The target here is CDAN1-interacting nuclease 1 from Endopterygota, in a sequence that may cover only one domain of it. The binder is a 94-residue minibinder. Every structure and every outcome below was computed; nothing was measured in a lab.

Target sequence: MNRTFRSLGQEYEIKLYRELLSLGLAFRDEEHLRTYGYDKTPDFKLEIPVAVNGFIINWVESKALFANEEVHEEYFRHQYGSYCNRFGPGLVIYWFGFVESVVQSSDHQGLLIKDHFPSDVVHILPPKSLRDN

Starting binder: MDREAFDFLLDEVEAFAEGGEPFFLIVVDENISEEEAIEIAREVVEYLKEEKGYRISLEPVRAEIDGEPRLIFVFFKEDDSSEVAQEVIKRLKQ

Computed backbone of the complex, before any changes:
Amino acid sequence: MNRTFRSLGQEYEIKLYRELLSLGLAFRDEEHLRTYGYDKTPDFKLEIPVAVNGFIINWVESKALFANEEVHEEYFRHQYGSYCNRFGPGLVIYWFGFVESVVQSSDHQGLLIKDHFPSDVVHILPPKSLRDN
Amino acid sequence: MDREAFDFLLDEVEAFAEGGEPFFLIVVDENISEEEAIEIAREVVEYLKEEKGYRISLEPVRAEIDGEPRLIFVFFKEDDSSEVAQEVIKRLKQ
Repeated sequence: MNRTFRSLGQEYEIKLYRELLSLGLAFRDEEHLRTYGYDKTPDFKLEIPVAVNGFIINWVESKALFANEEVHEEYFRHQYGSYCNRFGPGLVIYWFGFVESVVQSSDHQGLLIKDHFPSDVVHILPPKSLRDN
Repeated sequence: MDREAFDFLLDEVEAFAEGGEPFFLIVVDENISEEEAIEIAREVVEYLKEEKGYRISLEPVRAEIDGEPRLIFVFFKEDDSSEVAQEVIKRLKQ
């Protein structure tokens, strides 16, 4: 990383990394960042899926850009489709927003579309202390 | 001219030019003048045009990222991505 110029995408990936840690989520991130260009892997693969209003999320992708339908479909064709096939449904974050047609398309694509990491995630595993008696 | 910064940016913009991404965004450090940073970026774009025939446009944008004012360079391909890039630029200014 150069001190004069920095990738905006990398800055938002670091932001997302910190948010995942703060929520106590387990994920793989270092291997994906180091091999990202070769394997076309998501930014973060969750070790244990989470749910947002019943939608199961297995991975999270960060895009530091705005998405219209054309941009989104290009990424789906070249990236997100393979993530869904390999890992199941996931979350795509377009940090600078998206048009409604992207949301309408995303339901049949196995994608949740947001402009931030959702605060209302549900952990799948129950607490260990839930029932002893 | 900062040769390390030129070489880094050249590598990044060339990779962008050869890939399928519609645009590429760079955050410019606060310690370099806008004028000097733009000069470096324009030289990178001209070099790639002259040496490889890549047609890349640069739009400098001042935007607020996480509450901090930043200078952002939006690189985009002149032929296929101009309208989408203009929408990204508009959103960054908001």

The site centered on the target's N-terminal stretch. Asn2, Arg3 and Thr4 formed a loop, Phe5 to Ser7 a strand, and Leu8 and Glu11 lay on the helix that followed. Around them were a loop with Leu65, Phe66 and Asn68, a helix with Val71 and Tyr75, and another loop with Phe96. So the surface was greasy and aromatic, with two arginines at one edge. The binder met it with helix 1, strand 1 and helix 3, plus a few residues from elsewhere. Each step below was compared with the reference, meaning the best design up to that point.

## Step 1: F73L

Phe73 sat on the binder's strand 3, with its ring against the target's Phe5. The edit put leucine there.

Note on F73L: predicted binding went down, so the reference stayed as it was. Leu73 still touched Phe5, and the binder's Arg91 even gained a hydrogen bond to the backbone of the target's Phe96. One possible reason is that leucine, with no aromatic ring, filled less of the space beside Phe5.

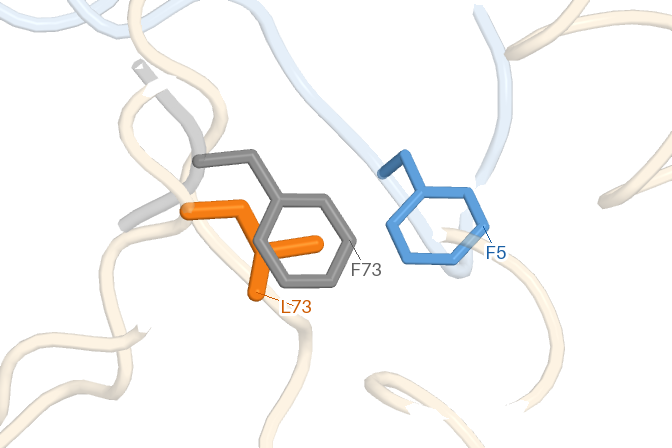
Close-up of F73L, with the old side chain in gray, the new one in orange and the target's Phe5 in blue. Throughout, dashed lines are the polar contacts of just the one model drawn; the description keeps to bonds found in a majority of the models.

## Step 2: S82P

Ser82 was on the binder's helix 3 and had no steady contact with the target. The edit made it proline.

S82P likely favored complex formation, by the prediction, and it became part of the reference. Pro82 touched nothing on the target either, so the contacts don't explain the gain. Proline does stiffen a backbone, which may have helped the binder hold its shape.

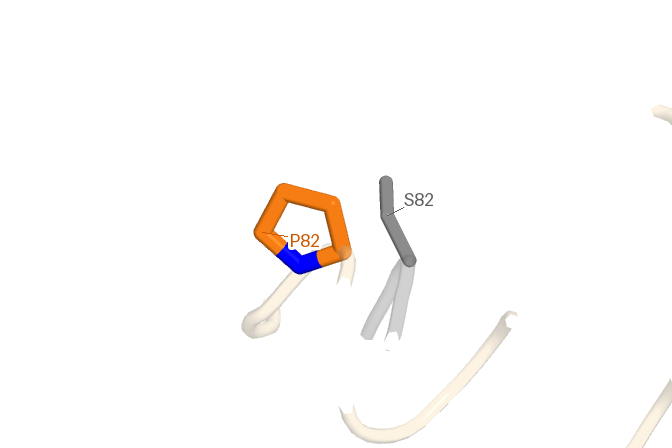
Close-up of S82P, where no target residue is close enough to be drawn.

## Step 3: D66E

Asp66, in a binder loop, formed a salt bridge with the target's Lys15. The edit kept the negative charge and lengthened the side chain.

One would have expected the D66E variant to bind about as tightly as the reference, which was left unchanged. Glu66 made the same salt bridge, and the conserved charge probably accounts for the flat result.

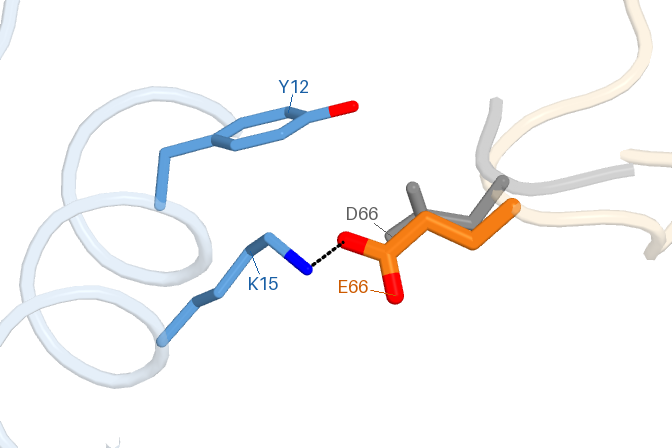
Close-up of D66E, with the target's Tyr12 and Lys15.

## Step 4: V28F

Val28 lay on the binder's strand 1 and packed against the target's Phe5. The edit swapped this small side chain for a large aromatic one.

Variant V28F behaved, in the prediction, as a badly compromised binder, and it was dropped. Phe28 sat against Thr4 instead of Phe5. Neighbors picked up contacts, including a salt bridge from the binder's Asp29 to the target's Arg6, but these didn't make up for it. The ring was probably too big for the spot valine had filled.

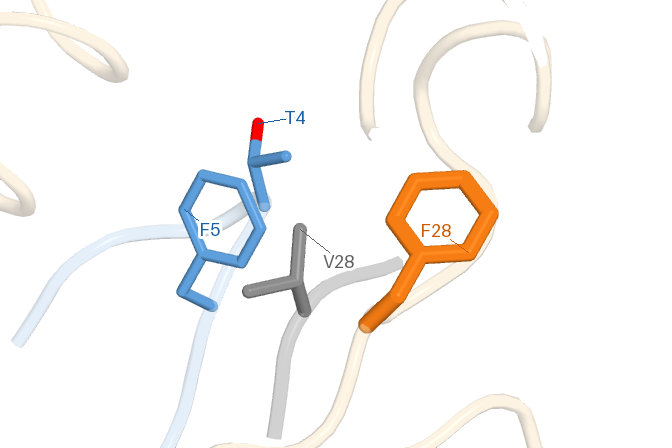
Close-up of V28F, with the target's Thr4 and Phe5.

## Step 5: A5T and V84K

Two edits came together. Ala5, on the binder's helix 1, touched the target's Thr4 and Phe5. Val84, on helix 3, rested on the target's Glu70.

Re: A5T with V84K on this binder, the pair was predicted to bind about like the reference, which stayed in place. Thr5 kept both of its contacts. Lys84 touched Glu70 and Val71 and formed a salt bridge with Glu74, as its positive charge allows. That extra bridge brought no visible gain, and the two edits can't be separated here.

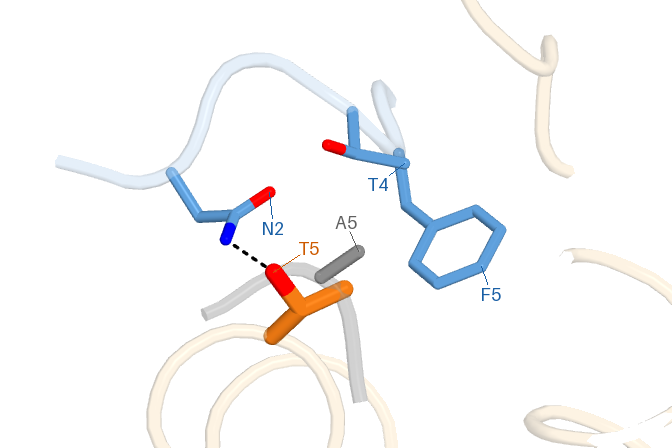
Close-up of A5T, with the target's Asn2, Thr4 and Phe5.

## Step 6: F23L

Phe23, in the loop before the binder's strand 1, packed against the target's Leu65. The edit replaced the ring with a smaller aliphatic chain.

So, the F23L variant versus the reference: the variant was predicted to bind tighter, and it became the new reference. Leu23 had no steady contact of its own, though the binder's Pro22 now reached Leu65. Asp2 and Glu4 of the binder gained salt bridges to the target's Arg3, while Leu25 lost its contacts with Leu8. With contacts both won and lost, they don't clearly explain the improvement.

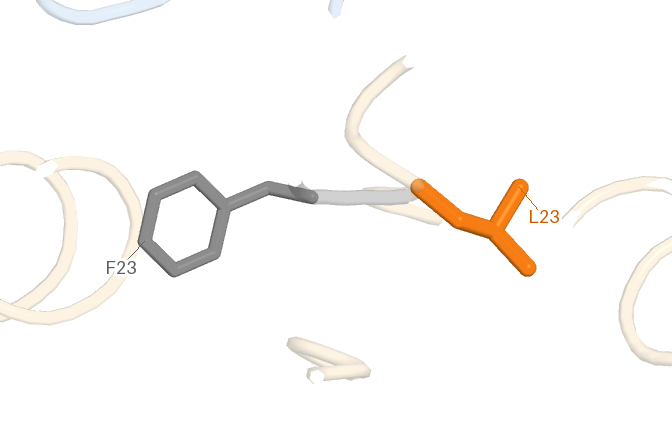
Close-up of F23L, with the old binder laid onto the new pose and no target residue close enough to be drawn.

## Step 7: E21R and R91F

Glu21, in a binder loop, only grazed the target's Tyr75. Arg91, on helix 3, lay against Phe96. The first edit reversed a charge and the second traded a charge for a ring.

Note on E21R with R91F: predicted binding went down by a wide margin, and the reference stood. Arg21 had no steady contact, while Phe91 touched both Phe66 and Phe96. The binder's pose shifted, and the salt bridges from Asp2 and Glu4 to Arg3 disappeared. That loss may have contributed, but the blame can't be divided between the edits.

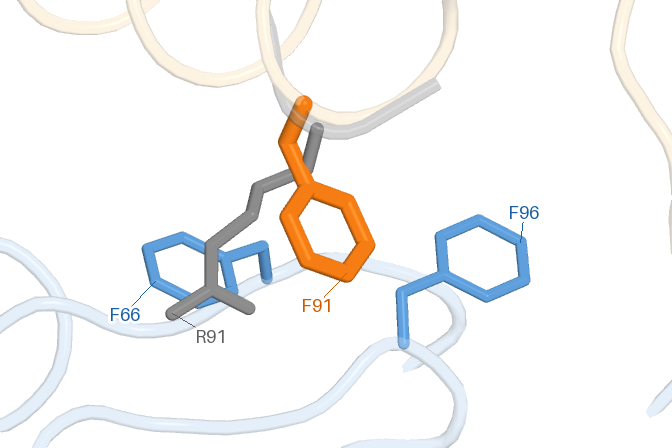
Close-up of R91F, with the old binder laid onto the new pose and the target's Phe66 and Phe96.

## Step 8: D29N

Asp29, in the loop after the binder's strand 1, formed a salt bridge with the target's Arg3 and a hydrogen bond to Thr4. The edit removed its charge.

D29N likely left complex formation about unaffected, according to the prediction, and the reference was kept. Asn29 held on to Thr4 but, being neutral, lost the salt bridge. The surviving hydrogen bond may have been enough.

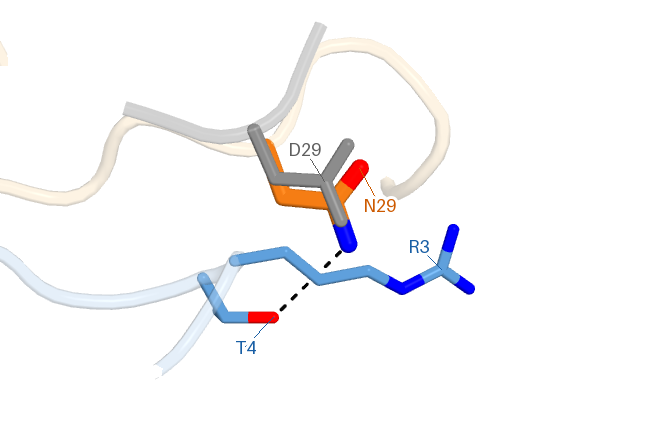
Close-up of D29N, with the target's Arg3 and Thr4.

## Step 9: L92N

Leu92, near the end of the binder's helix 3, packed on the target's Phe96. The edit made it a polar amide.

One would have expected the L92N variant to bind the target much more weakly than the reference, which didn't change. Asn92 still touched Phe96, but the hydrogen bonds from Asp29 to Thr4 and from Glu83 to Asn68 were gone. A polar group is probably a poor partner for an aromatic ring that leucine had covered.

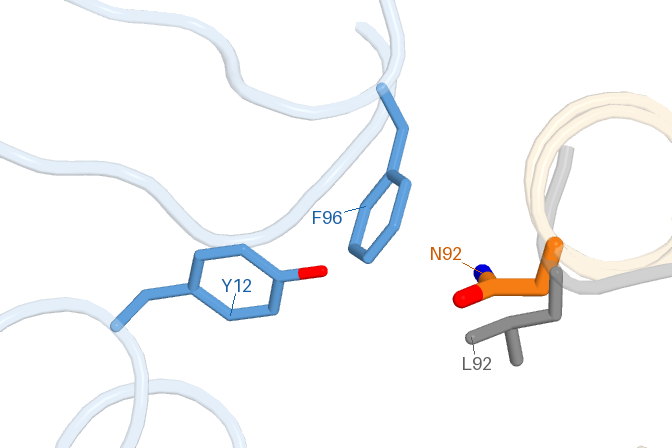
Close-up of L92N, with the target's Tyr12 and Phe96.

## Step 10: E83K

Glu83, on the binder's helix 3, packed on the target's Phe66 and hydrogen-bonded to Asn68. The edit reversed its charge.

Variant E83K behaved as a weaker binder in the prediction, and the reference held. Lys83 had no steady contact. The binder's Leu25 regained its contacts with Leu8, but the salt bridges to Arg3 were lost. Losing the bond to Asn68 is a likely part of the cost.

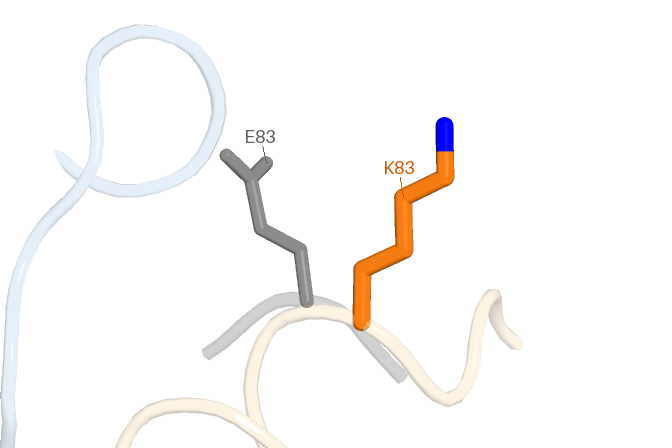
Close-up of E83K, with the old binder laid onto the new pose and no target residue close enough to be drawn.

## Step 11: P22L and I26H

Pro22, in the loop before the binder's strand 1, packed on the target's Leu65. Ile26, on that strand, covered Leu8 and Glu11 while its backbone bonded to Arg6. Both were edited at once.

Re: P22L with I26H on this binder, the pair was predicted to bind far more loosely, so neither was carried forward. Leu22 just grazed Val71. His26 moved to Phe5 and Arg6, and its side chain bonded to the backbone of Arg6. Histidine is more polar than isoleucine, which may suit this greasy patch less, though the edits weren't tested apart.

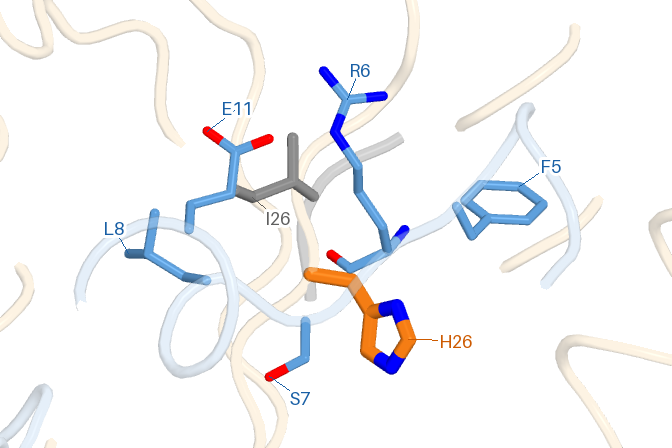
Close-up of I26H, with the target's Phe5, Arg6, Ser7, Leu8 and Glu11.

## Step 12: V84F

Val84, on the binder's helix 3, now packed against the target's Phe66. The edit put a second ring there.

So, the V84F variant versus the reference: the variant was predicted to bind much weaker, and the reference remained. Phe84 did touch Phe66, but neighboring Glu83 lost both Phe66 and Asn68. The stiff, bulky ring may have crowded its neighbors.

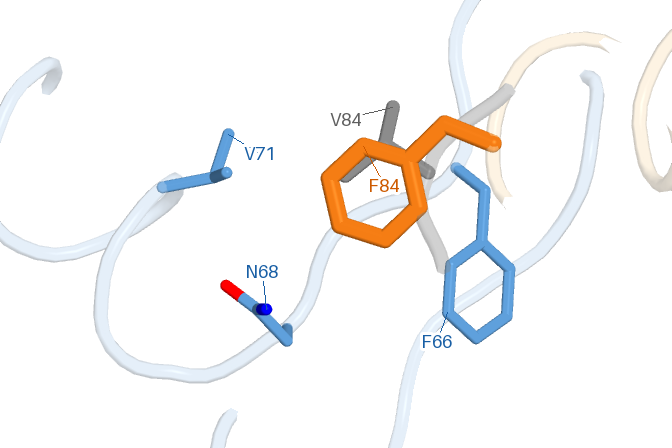
Close-up of V84F, with the target's Phe66, Asn68 and Val71.

## Step 13: L25T and V27I

Both edits were on the binder's strand 1. Leu25 packed on the target's Phe5 and Ser7, and Val27 packed on Phe5.

Note on L25T with V27I: predicted binding went up, and both edits entered the reference. Thr25 and Ile27 now made backbone hydrogen bonds to Leu8 and Arg6, respectively. Ile27 also packed on Leu8 and Glu11, while Ile26 turned to Phe5. The salt bridges to Arg3 were lost. Isoleucine's larger greasy surface may have helped cover Leu8, but the edits can't be credited separately.

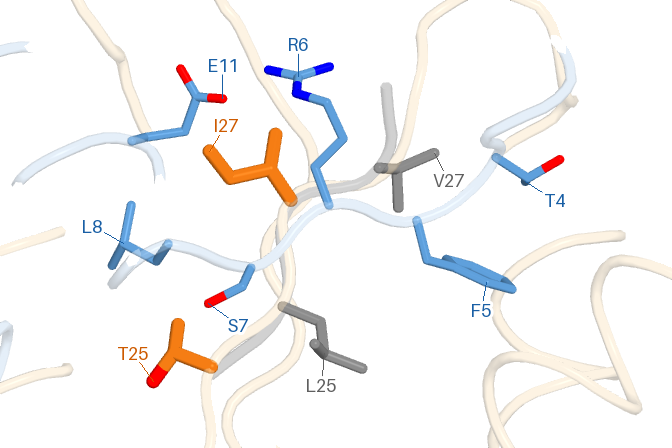
Close-up of L25T and V27I, with the target's Thr4, Phe5, Arg6, Ser7, Leu8 and Glu11.

## Step 14: F6Y and E64N

Phe6, on the binder's helix 1, and Glu64, on strand 2, both lacked steady target contacts. The edits added a hydroxyl to one and removed a charge from the other.

F6Y with E64N likely left complex formation about where it was, by the prediction, and the reference was retained. Neither new residue reached the target, which fits the flat result.

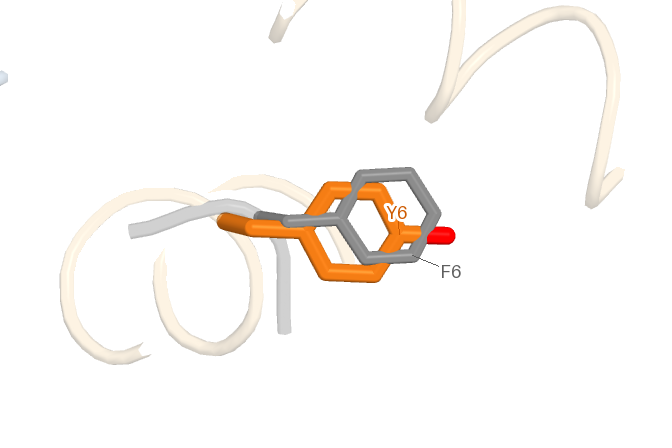
Close-up of F6Y, where no target residue is close enough to be drawn.

## Step 15: D66E and F73L

Two earlier edits returned, this time together. In this reference, Asp66 had no steady contact, and Phe73 packed on the target's Phe5.

One would have expected this double variant to bind about as tightly as the reference, which stayed put. Glu66 formed a salt bridge with Lys15, while Leu73 only skimmed Phe5. The new bridge may have offset the thinner packing, but the pair doesn't isolate either effect.

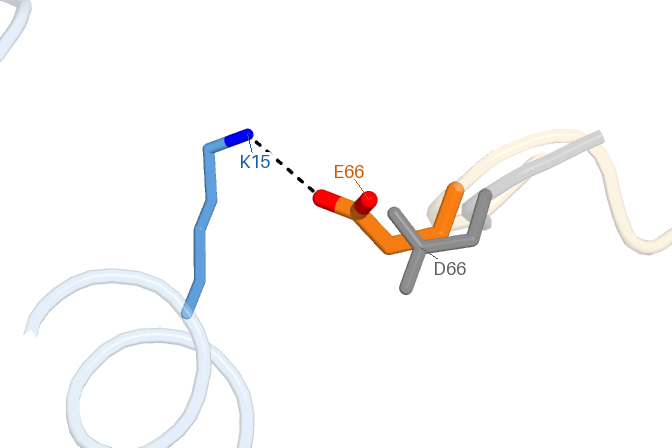
Close-up of D66E, with the target's Lys15.

## Step 16: V28I

Val28, on the binder's strand 1, still packed on the target's Phe5. The edit made it slightly larger.

Variant V28I behaved as a compromised binder in the prediction, and the reference was unchanged. Ile28 had no steady contact, and Phe73 lost its hold on Phe5 too. As with phenylalanine here, the added bulk probably didn't fit.

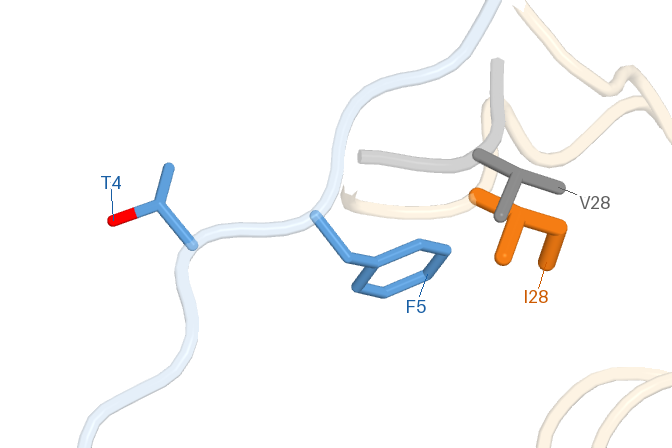
Close-up of V28I, with the target's Thr4 and Phe5.

## Where it ended up

The best design carried S82P, F23L, L25T and V27I, and was predicted to bind far better than the starting one.

Final binder: MDREAFDFLLDEVEAFAEGGEPLFTIIVDENISEEEAIEIAREVVEYLKEEKGYRISLEPVRAEIDGEPRLIFVFFKEDDSPEVAQEVIKRLKQ

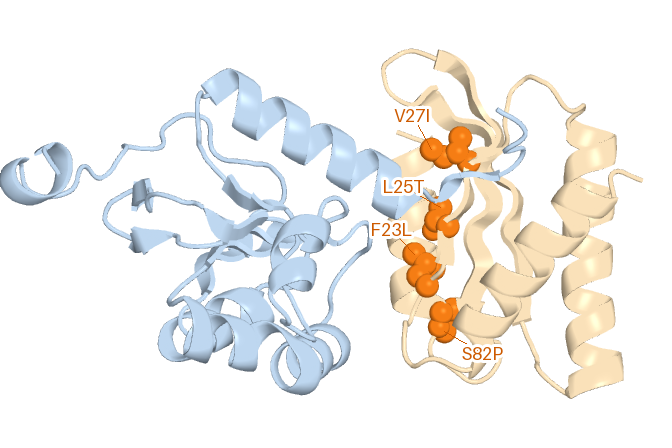
The whole final complex, with the target in pale blue, the binder in pale orange and the side chains that differ from the start as orange spheres.

## What this target wants from a binder

The predictions favor a greasy cover over the target's Phe5, built from Ala5, Phe8, Leu9, Ile26, Val28, Ile40 and Phe73. Position 28 was the strictest of those tested: valine did better than isoleucine and much better than phenylalanine. At 73, leucine cost binding alone but not alongside D66E, so phenylalanine is only the safer choice.

Strand 1 should pair its backbone with Arg6 and Leu8. Threonine at 25 and isoleucine at 27 did well as a pair. Histidine at 26 came with a large loss, but P22L was there too.

On helix 3, position 92 wants a greasy side chain against Phe96, and position 83 favors glutamate, which can bond to Asn68. Position 84 took valine, or lysine alongside A5T, but not phenylalanine. Arginine at 91 is worth keeping, though its replacement was only tried together with E21R.

Charge mattered less at the edges. Asparagine did as well as aspartate at 29, and glutamate matched aspartate at 66. The things to avoid are extra bulk at 28, a ring at 84, a polar amide at 92 and a positive charge at 83.